# Design review: a nanobody against ribosomal protein eL30

The target was large ribosomal subunit protein eL30 from Mesangiospermae.

Target sequence: MVAAKKTKKTHESINNRLALVMKSGKYTLGYKTVLKSLRSSKGKLIIIANNCPPLRKSEIEYYAMLAKVGVHHYNGNNVDLGTACGKYYRVCCLSIVDPGDSDIIKTLPGDQ

Starting nanobody, numbered sequentially like the target: QLQLVESGGGLVQAGGSMRLSCAASGTFPVLAMGWHRQAPGKQRELVARIASIATNYDDSVKGRFTISRDNTKNTVYLQMNSLKVEDTAVYYCAALVREYVGGRYVDRLYWGQGTQVTVSS

Here is the predicted structure of the unmutated complex.
Amino acid sequence: MVAAKKTKKTHESINNRLALVMKSGKYTLGYKTVLKSLRSSKGKLIIIANNCPPLRKSEIEYYAMLAKVGVHHYNGNNVDLGTACGKYYRVCCLSIVDPGDSDIIKTLPGDQ
Amino acid sequence: QLQLVESGGGLVQAGGSMRLSCAASGTFPVLAMGWHRQAPGKQRELVARIASIATNYDDSVKGRFTISRDNTKNTVYLQMNSLKVEDTAVYYCAALVREYVGGRYVDRLYWGQGTQVTVSS
């Protein structure tokens, strides 16, 4: 019950919460703007697609560690993450600056 | 090079159901598909989108519309239930396609010609 439900719940939960951030919050999409958000202390949560290039992923993780910002590894590729954000382009990573009405920051990772 | 063939539109009574379909014809992989709509005097807006594992729905259609995809036919479906007069619009299919052009892969968005959905009270 727990493992299978957790995986399915996490996908639904994240996608719905991301959609709400896109409507009501502030965010930046893409590698360079994610790094900028970390350097300027504006990013609150980083989400990385499962096919983000390893060097790019490692750099984002390093800057997030320095800024004490959480990183969530999304269980979909950059097309799926883009779709969850309501975009018809690939999103390899994103930074949530203001979650708006979404509880995404409180509930990631693995929130029931 | 890619063609999108939409079908299934028409006139339906409020409370009714309708299924739209859109087939992508071409040799390149289709990464994501979706539906947008444009009501008279309004801008085109997202209805639903589907990729490999992710979907996204506009709030106004959640719980009423379901997007699904048959990857073997490169066809996307929109099952529209509990239709309202406000759902009246031209519905456009969209497809994100990975193309190989000039020795490089590029992603390109294609649009269908649109199909009219009219919901009468």
């Amino acid at each position: 019950m727990v493992a299978a439900k957790k995986t399915k719940k996490t996908h639904e939960s994240i996608n719905n919460r991301l959609a709400l951030v896109m409507k009501s919050g502030k965010y930046t999409l893409g590698y360079k703007t994610v790094l900028k958000s970390l350097r300027s202390s504006k990013g609150k949560l980083i989400i990385i697609a499962n096919n983000c290039p390893p060097l790019r992923k490692s750099e984002i993780e390093y800057y997030a560690m320095l800024a004490k910002v959480g990183v969530h590894h999304y269980n979909g590729n950059n097309v799926d993450l883009g779709t969850a954000c309501g975009k018809y382009y690939r999103v390899c990573c994103l930074s949530i600056v203001d979650p708006g009405d979404s509880d995404i920051i409180k509930t990631l990772p693995g929130d029931q | 090079q890619l063609q999108l063939v939409e079908s299934g539109g028409g006139l339906v009574q409020a409370g009714g159901s309708m299924r739209l379909s859109c087939a992508a014809s071409g040799t390149f992989p289709v990464l994501a598909m979706g539906w947008h709509r444009q009501a008279p005097g309004k801008q085109r807006e997202l209805v639903a989108r589907i990729a490999s594992i992710a979907t996204n729905y506009d709030d106004s259609v959640k719980g009423r519309f379901t997007i699904s995809r048959d990857n073997t036919k490169n066809t996307v479906y929109l099952q529209m239930n509990s239709l309202k007069v406000e759902d009246t619009a031209v519905y456009y299919c969209a497809a994100l396609v990975r193309e190989y052009v000039g020795g490089r892969y590029v992603d390109r968005l294609y649009w269908g010609q649109g199909t009219q959905v009219t919901v009468s009270s």

All structures and effects on binding were computational predictions, not measurements.

## Alanine at 34, phenylalanine at 96, isoleucine at 107

Putting alanine in place of the binder's Gly34, phenylalanine in place of Leu96 and isoleucine in place of Asp107 greatly reduced predicted affinity. In the starting design, which remained the parent, Gly34 in CDR1 and Leu96 in CDR3 contacted target Tyr88, while Asp107 formed a salt bridge with target Arg90. The variant could not be placed reliably, so crowding and the lost charge were only possible causes.

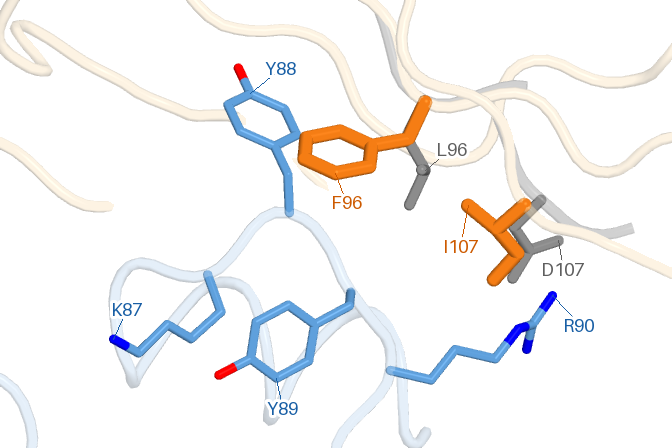
Phenylalanine in place of Leu96 and isoleucine in place of Asp107, overlaid on the parent's pose, with old side chains gray, new ones orange and target residues, including Tyr88 and Arg90, blue. In every panel, a dashed line is a polar contact in that particular model; the discussion ignores those that don't recur across predictions.

## Asparagine at 32

A variant with asparagine in place of Ala32 roughly matched the parent in predicted binding and was not kept. This CDR1 alanine had only grazed target Val79 and Thr83. The amide added hydrogen bonds to target Thr83 and the Tyr88 backbone, which perhaps just repaid the cost of removing it from water.

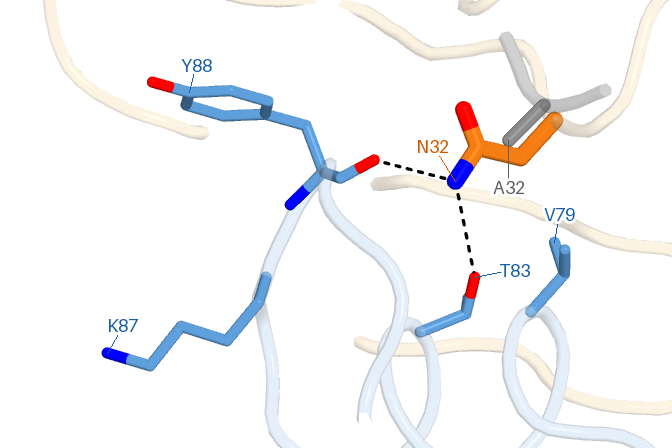
Asparagine in place of Ala32, with target Val79, Thr83 and Tyr88.

## Tyrosine at 31, proline at 52, lysine at 107

Tyrosine in place of Leu31, proline in place of Ser52 and lysine in place of Asp107 made the modelled binder far less sticky, and were dropped. The original residues had contacted target Val79, Asp80 and Arg90, respectively. No dependable pose emerged, but proline may have disturbed the backbone hydrogen bond to Asp80, and lysine may have repelled Arg90.

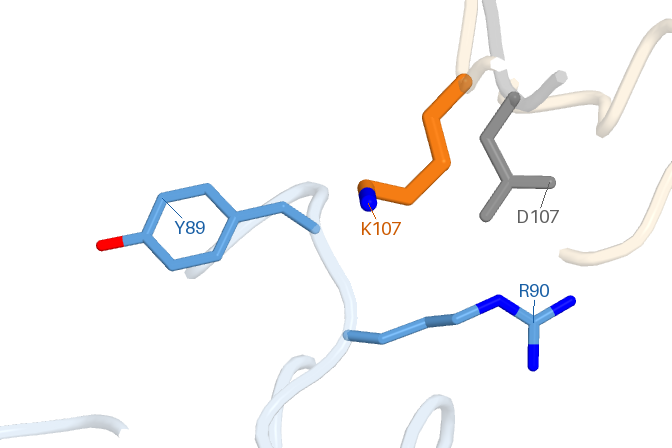
Lysine in place of Asp107, overlaid on the parent's pose, with target Tyr89 and Arg90.

## Isoleucine at 49

Isoleucine in place of Arg49 was predicted to enhance affinity greatly, and this variant became the parent. The CDR2 arginine had rested against target Thr83, Gly86, Lys87 and Tyr88, hydrogen-bonding to the Gly86 backbone. Isoleucine gave up that bond and the Lys87 contact but kept the rest, while the binder's framework His36 gained a hydrogen bond to Tyr88. A compact hydrophobic side chain probably suited this junction of helix and loop better than a positive charge beside Lys87.

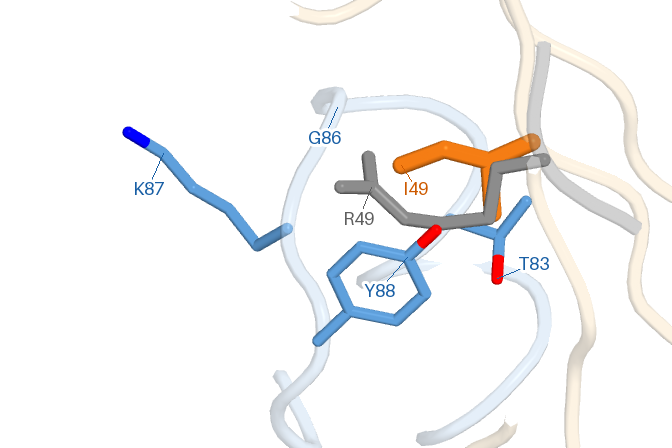
Isoleucine in place of Arg49, with target Thr83, Gly86, Lys87 and Tyr88.

## Asparagine at 32, alongside Ile49

On the new parent, asparagine in place of Ala32 was about neutral for predicted affinity and was not retained. Where alanine had made only glancing contact, asparagine lay against target Val79 and Tyr88 and hydrogen-bonded to Thr83 and the Lys87 backbone. Extra contacts again brought no evident benefit.

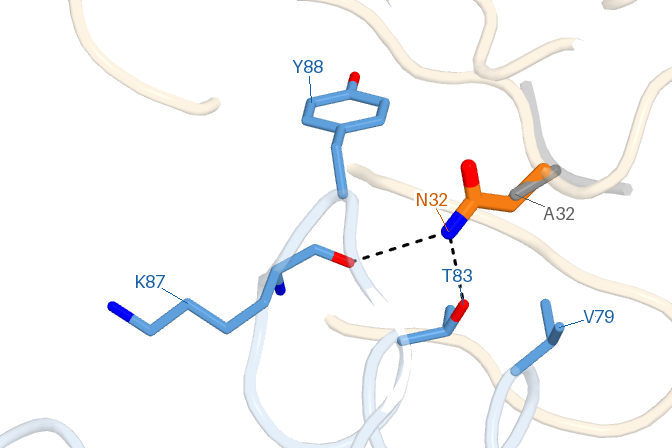
Asparagine in place of Ala32, with target Val79, Thr83, Lys87 and Tyr88.

## Histidine at 49, tyrosine at 54, phenylalanine at 94

With histidine in place of Ile49, tyrosine in place of Ala54 and phenylalanine in place of Ala94, the variant fell far below the parent in predicted binding and was discarded. Binder Ile49 and Ala94 had touched target Tyr88, and Ala54 had sat against target Asp80 and Thr83. The rings may not have fitted, though there was no trustworthy pose to confirm this.

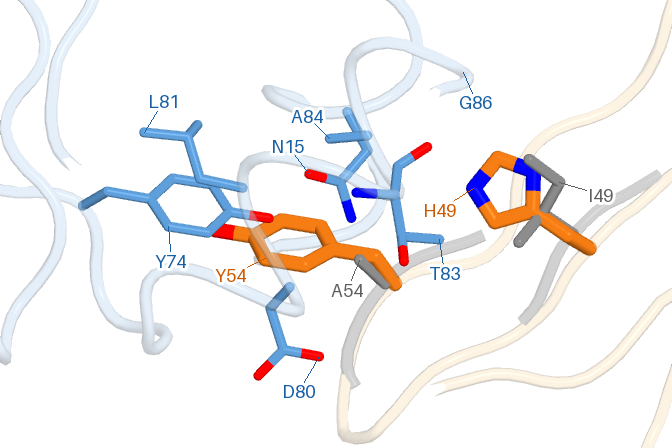
Tyrosine in place of Ala54 and histidine in place of Ile49, overlaid on the parent's pose, with target Asp80, Thr83 and Gly86.

## Lysine at 54

Lysine in place of Ala54 left the binder far less sticky in the prediction, so the parent stood. The CDR2 alanine had nestled against target Asp80 and Thr83, its backbone bonded to Asp80. Despite that nearby negative charge, the lysine variant had no reliable placement, suggesting too little room for a long side chain.

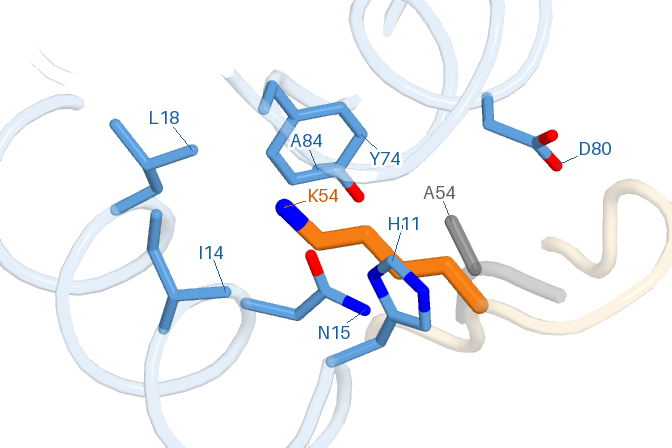
Lysine in place of Ala54, overlaid on the parent's pose, with target Asn15, Asp80 and Ala84.

## Asparagine at 32, arginine at 53, tyrosine at 56

Asparagine in place of Ala32, arginine in place of Ile53 and tyrosine in place of Asn56 were together predicted to enhance affinity, and all were carried forward. Asn32 hydrogen-bonded to target Thr83 and the Tyr88 backbone. Arg53 kept isoleucine's contacts with target His11 and Asp80, adding hydrogen bonds to His11, Asn15 and Asn75.

In CDR2, Tyr56 traded a hydrogen bond to the target's Ala84 backbone for broader packing across Ala19, Lys23, Cys85 and Gly86. Covering that surface with a ring plausibly helped, but the gain could not be assigned to one swap.

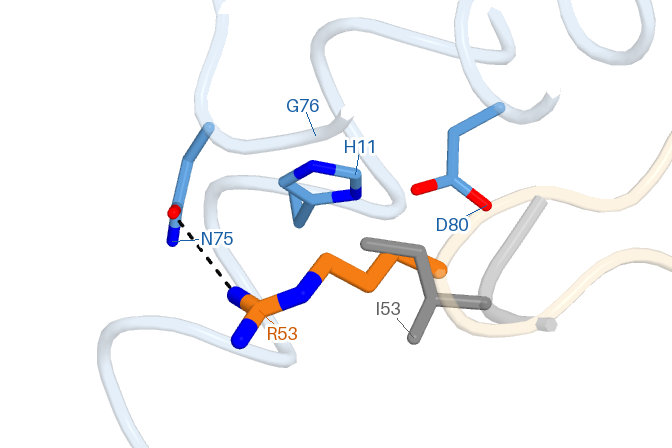
Arginine in place of Ile53, with target His11, Asn75 and Asp80.

## Asparagine at 51

Asparagine in place of Ala51 reduced predicted affinity and was not kept. Alanine had leaned on target Asp80 and Thr83. The amide gained a hydrogen bond to Asp80, but binder Ser52 and Arg53 lost backbone bonds to target Asp80 and Asn15, respectively. The larger side chain probably nudged CDR2 out of position.

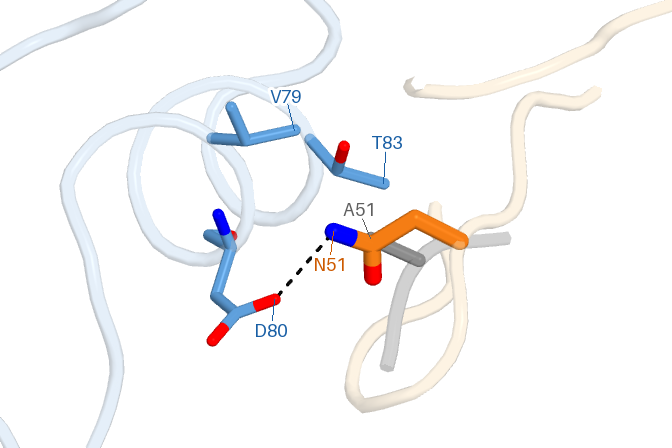
Asparagine in place of Ala51, with target Val79, Asp80 and Thr83.

## Valine at 55, glutamate at 98, proline at 105

The variant with valine in place of Thr55, glutamate in place of Arg98 and proline in place of Tyr105 outperformed the parent in predicted binding and replaced it. In CDR3, Arg98 had sat near the like charge of target Arg90, whereas Glu98 formed a salt bridge with it. Binder position 55 only brushed the target before and after, and 105 made no lasting contact. Charge reversal was therefore the likeliest explanation, though it was not tested alone.

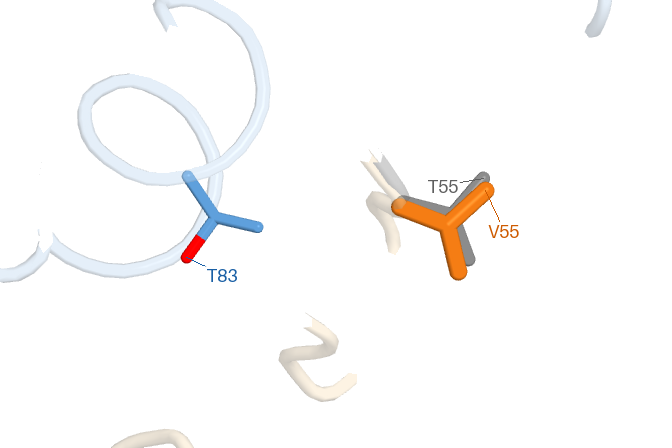
Valine in place of Thr55, with target Thr83.

## Threonine at 34

Threonine in place of Gly34 made the modelled binder less sticky and was dropped. Both residues scarcely reached target Tyr88, but binder His36 lost its hydrogen bond to that tyrosine, and Asn32 lost its packing there and its bond to target Thr83. The branched side chain seemed to act by unsettling its neighbors.

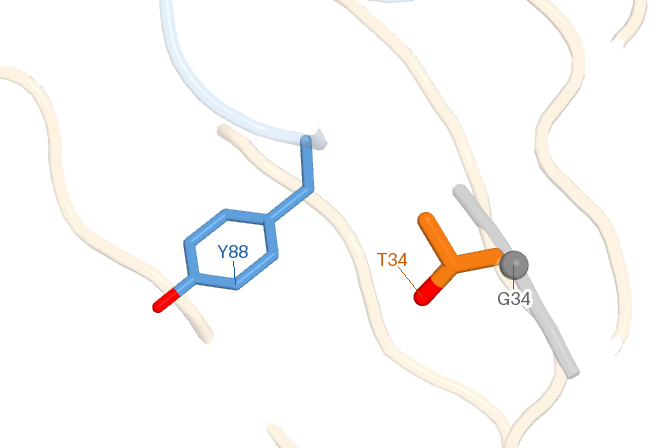
Threonine in place of Gly34, with target Tyr88.

## Proline at 32, arginine at 52, valine at 109

Proline in place of Asn32, arginine in place of Ser52 and valine in place of Leu109 were predicted to reduce affinity sharply, and none was kept. Pro32 retained only the contact with target Val79, and binder His36 lost its bond to target Tyr88. Arg52 and Val109 preserved the earlier contacts with target Asp80 and Tyr88, respectively. This pointed toward lost hydrogen bonds around Thr83 and Tyr88, without isolating a cause.

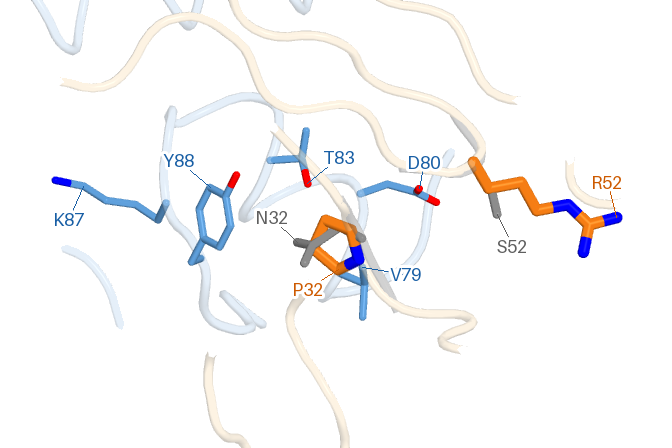
Proline in place of Asn32 and arginine in place of Ser52, with target Val79, Asp80, Thr83 and Tyr88.

## Phenylalanine at 56

Phenylalanine in place of Tyr56 was roughly neutral for predicted affinity, and tyrosine stayed. The ring still covered target Ala19, Cys85 and Gly86, although target Lys23 lost both its ring contact and its bond to the binder's Tyr57 backbone. The hydroxyl appeared dispensable.

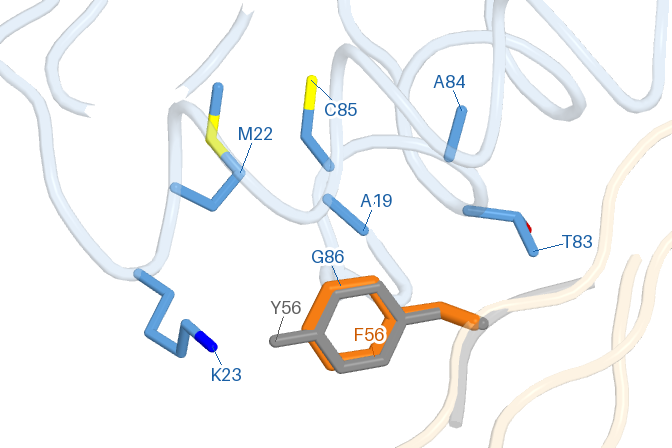
Phenylalanine in place of Tyr56, with target Ala19, Lys23, Cys85 and Gly86.

## Serine at 53

A variant with serine in place of Arg53 about equalled the parent in computed binding and was not adopted. Serine lost the contacts with target Asn75, kept the backbone bonds to Asn15 and Asp80, and added a side-chain bond to Asp80. The backbone probably mattered more here than the side chain.

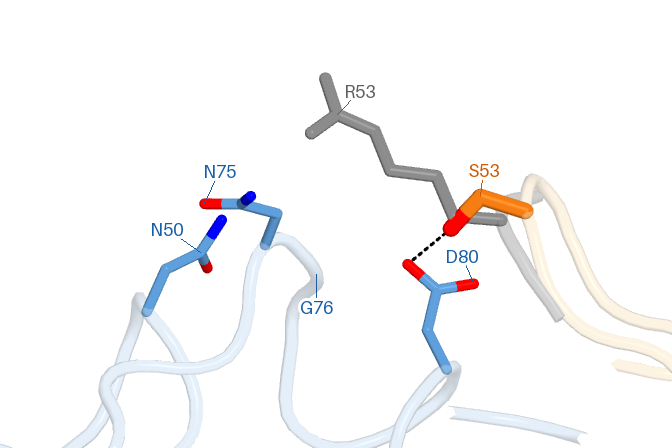
Serine in place of Arg53, with target Asn75, Gly76 and Asp80.

## Glutamate at 31, isoleucine at 34, tryptophan at 107

Glutamate in place of Leu31, isoleucine in place of Gly34 and tryptophan in place of Asp107 rendered the binder much less sticky in the prediction, and the parent stood. Glu31 gained a salt bridge to target Arg90, while Trp107 exchanged one for packing. Ile34 pressed on target Tyr88, but binder Asn32 and Ile49 lost contact with it. As with threonine, bulk at 34 may have disrupted that site.

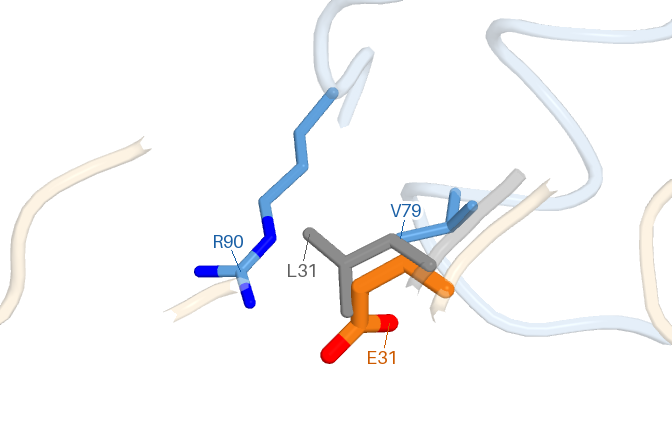
Glutamate in place of Leu31, with target Val79 and Arg90.

## Leucine at 56, arginine at 107, serine at 109

Leucine in place of Tyr56, arginine in place of Asp107 and serine in place of Leu109 were predicted to weaken binding greatly and were discarded. Of the ring's former partners, Leu56 reached only target Ala19. Arg107 replaced a salt bridge with like charge beside target Arg90, and Ser109 hardly met target Tyr88. Any of these could have contributed.

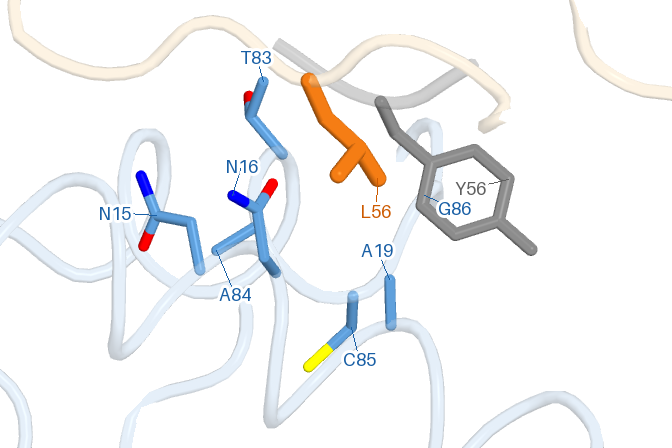
Leucine in place of Tyr56, with target Ala19, Cys85 and Gly86.

## The resulting design

The best design carried Asn32, Ile49, Arg53, Val55, Tyr56, Glu98 and Pro105. Its predicted binding far exceeded that of the start, and its interface was modelled with confidence.

Final sequence: QLQLVESGGGLVQAGGSMRLSCAASGTFPVLNMGWHRQAPGKQRELVAIIASRAVYYDDSVKGRFTISRDNTKNTVYLQMNSLKVEDTAVYYCAALVEEYVGGRPVDRLYWGQGTQVTVSS

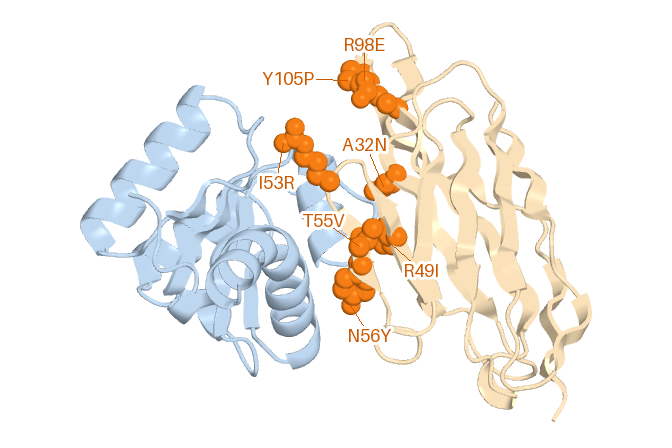
The final complex, with the target pale blue, the binder pale orange and side chains that differ from the start as orange spheres.

## What the predictions favored

The predictions favored enclosing target Tyr88 with binder Asn32, His36, Ala94, Leu96, Leu109 and a hydrophobic isoleucine at 49, the only swap that helped on its own. Along the target helix bearing Val79, Asp80 and Thr83, they favored keeping binder Leu31, small alanines at 51 and 54, and backbone hydrogen bonds from 52 and 53. Position 53 accepted arginine or serine. The best-placed variants also had an aromatic ring at 56 and acidic residues at 98 and 107 facing target Arg90, although support for these came from combined swaps.

Single swaps argued against enlarging binder Gly34, Ala51 or Ala54. Combined swaps cautioned, less conclusively, against proline at 32 or 52 and against removing the negative charge at 107.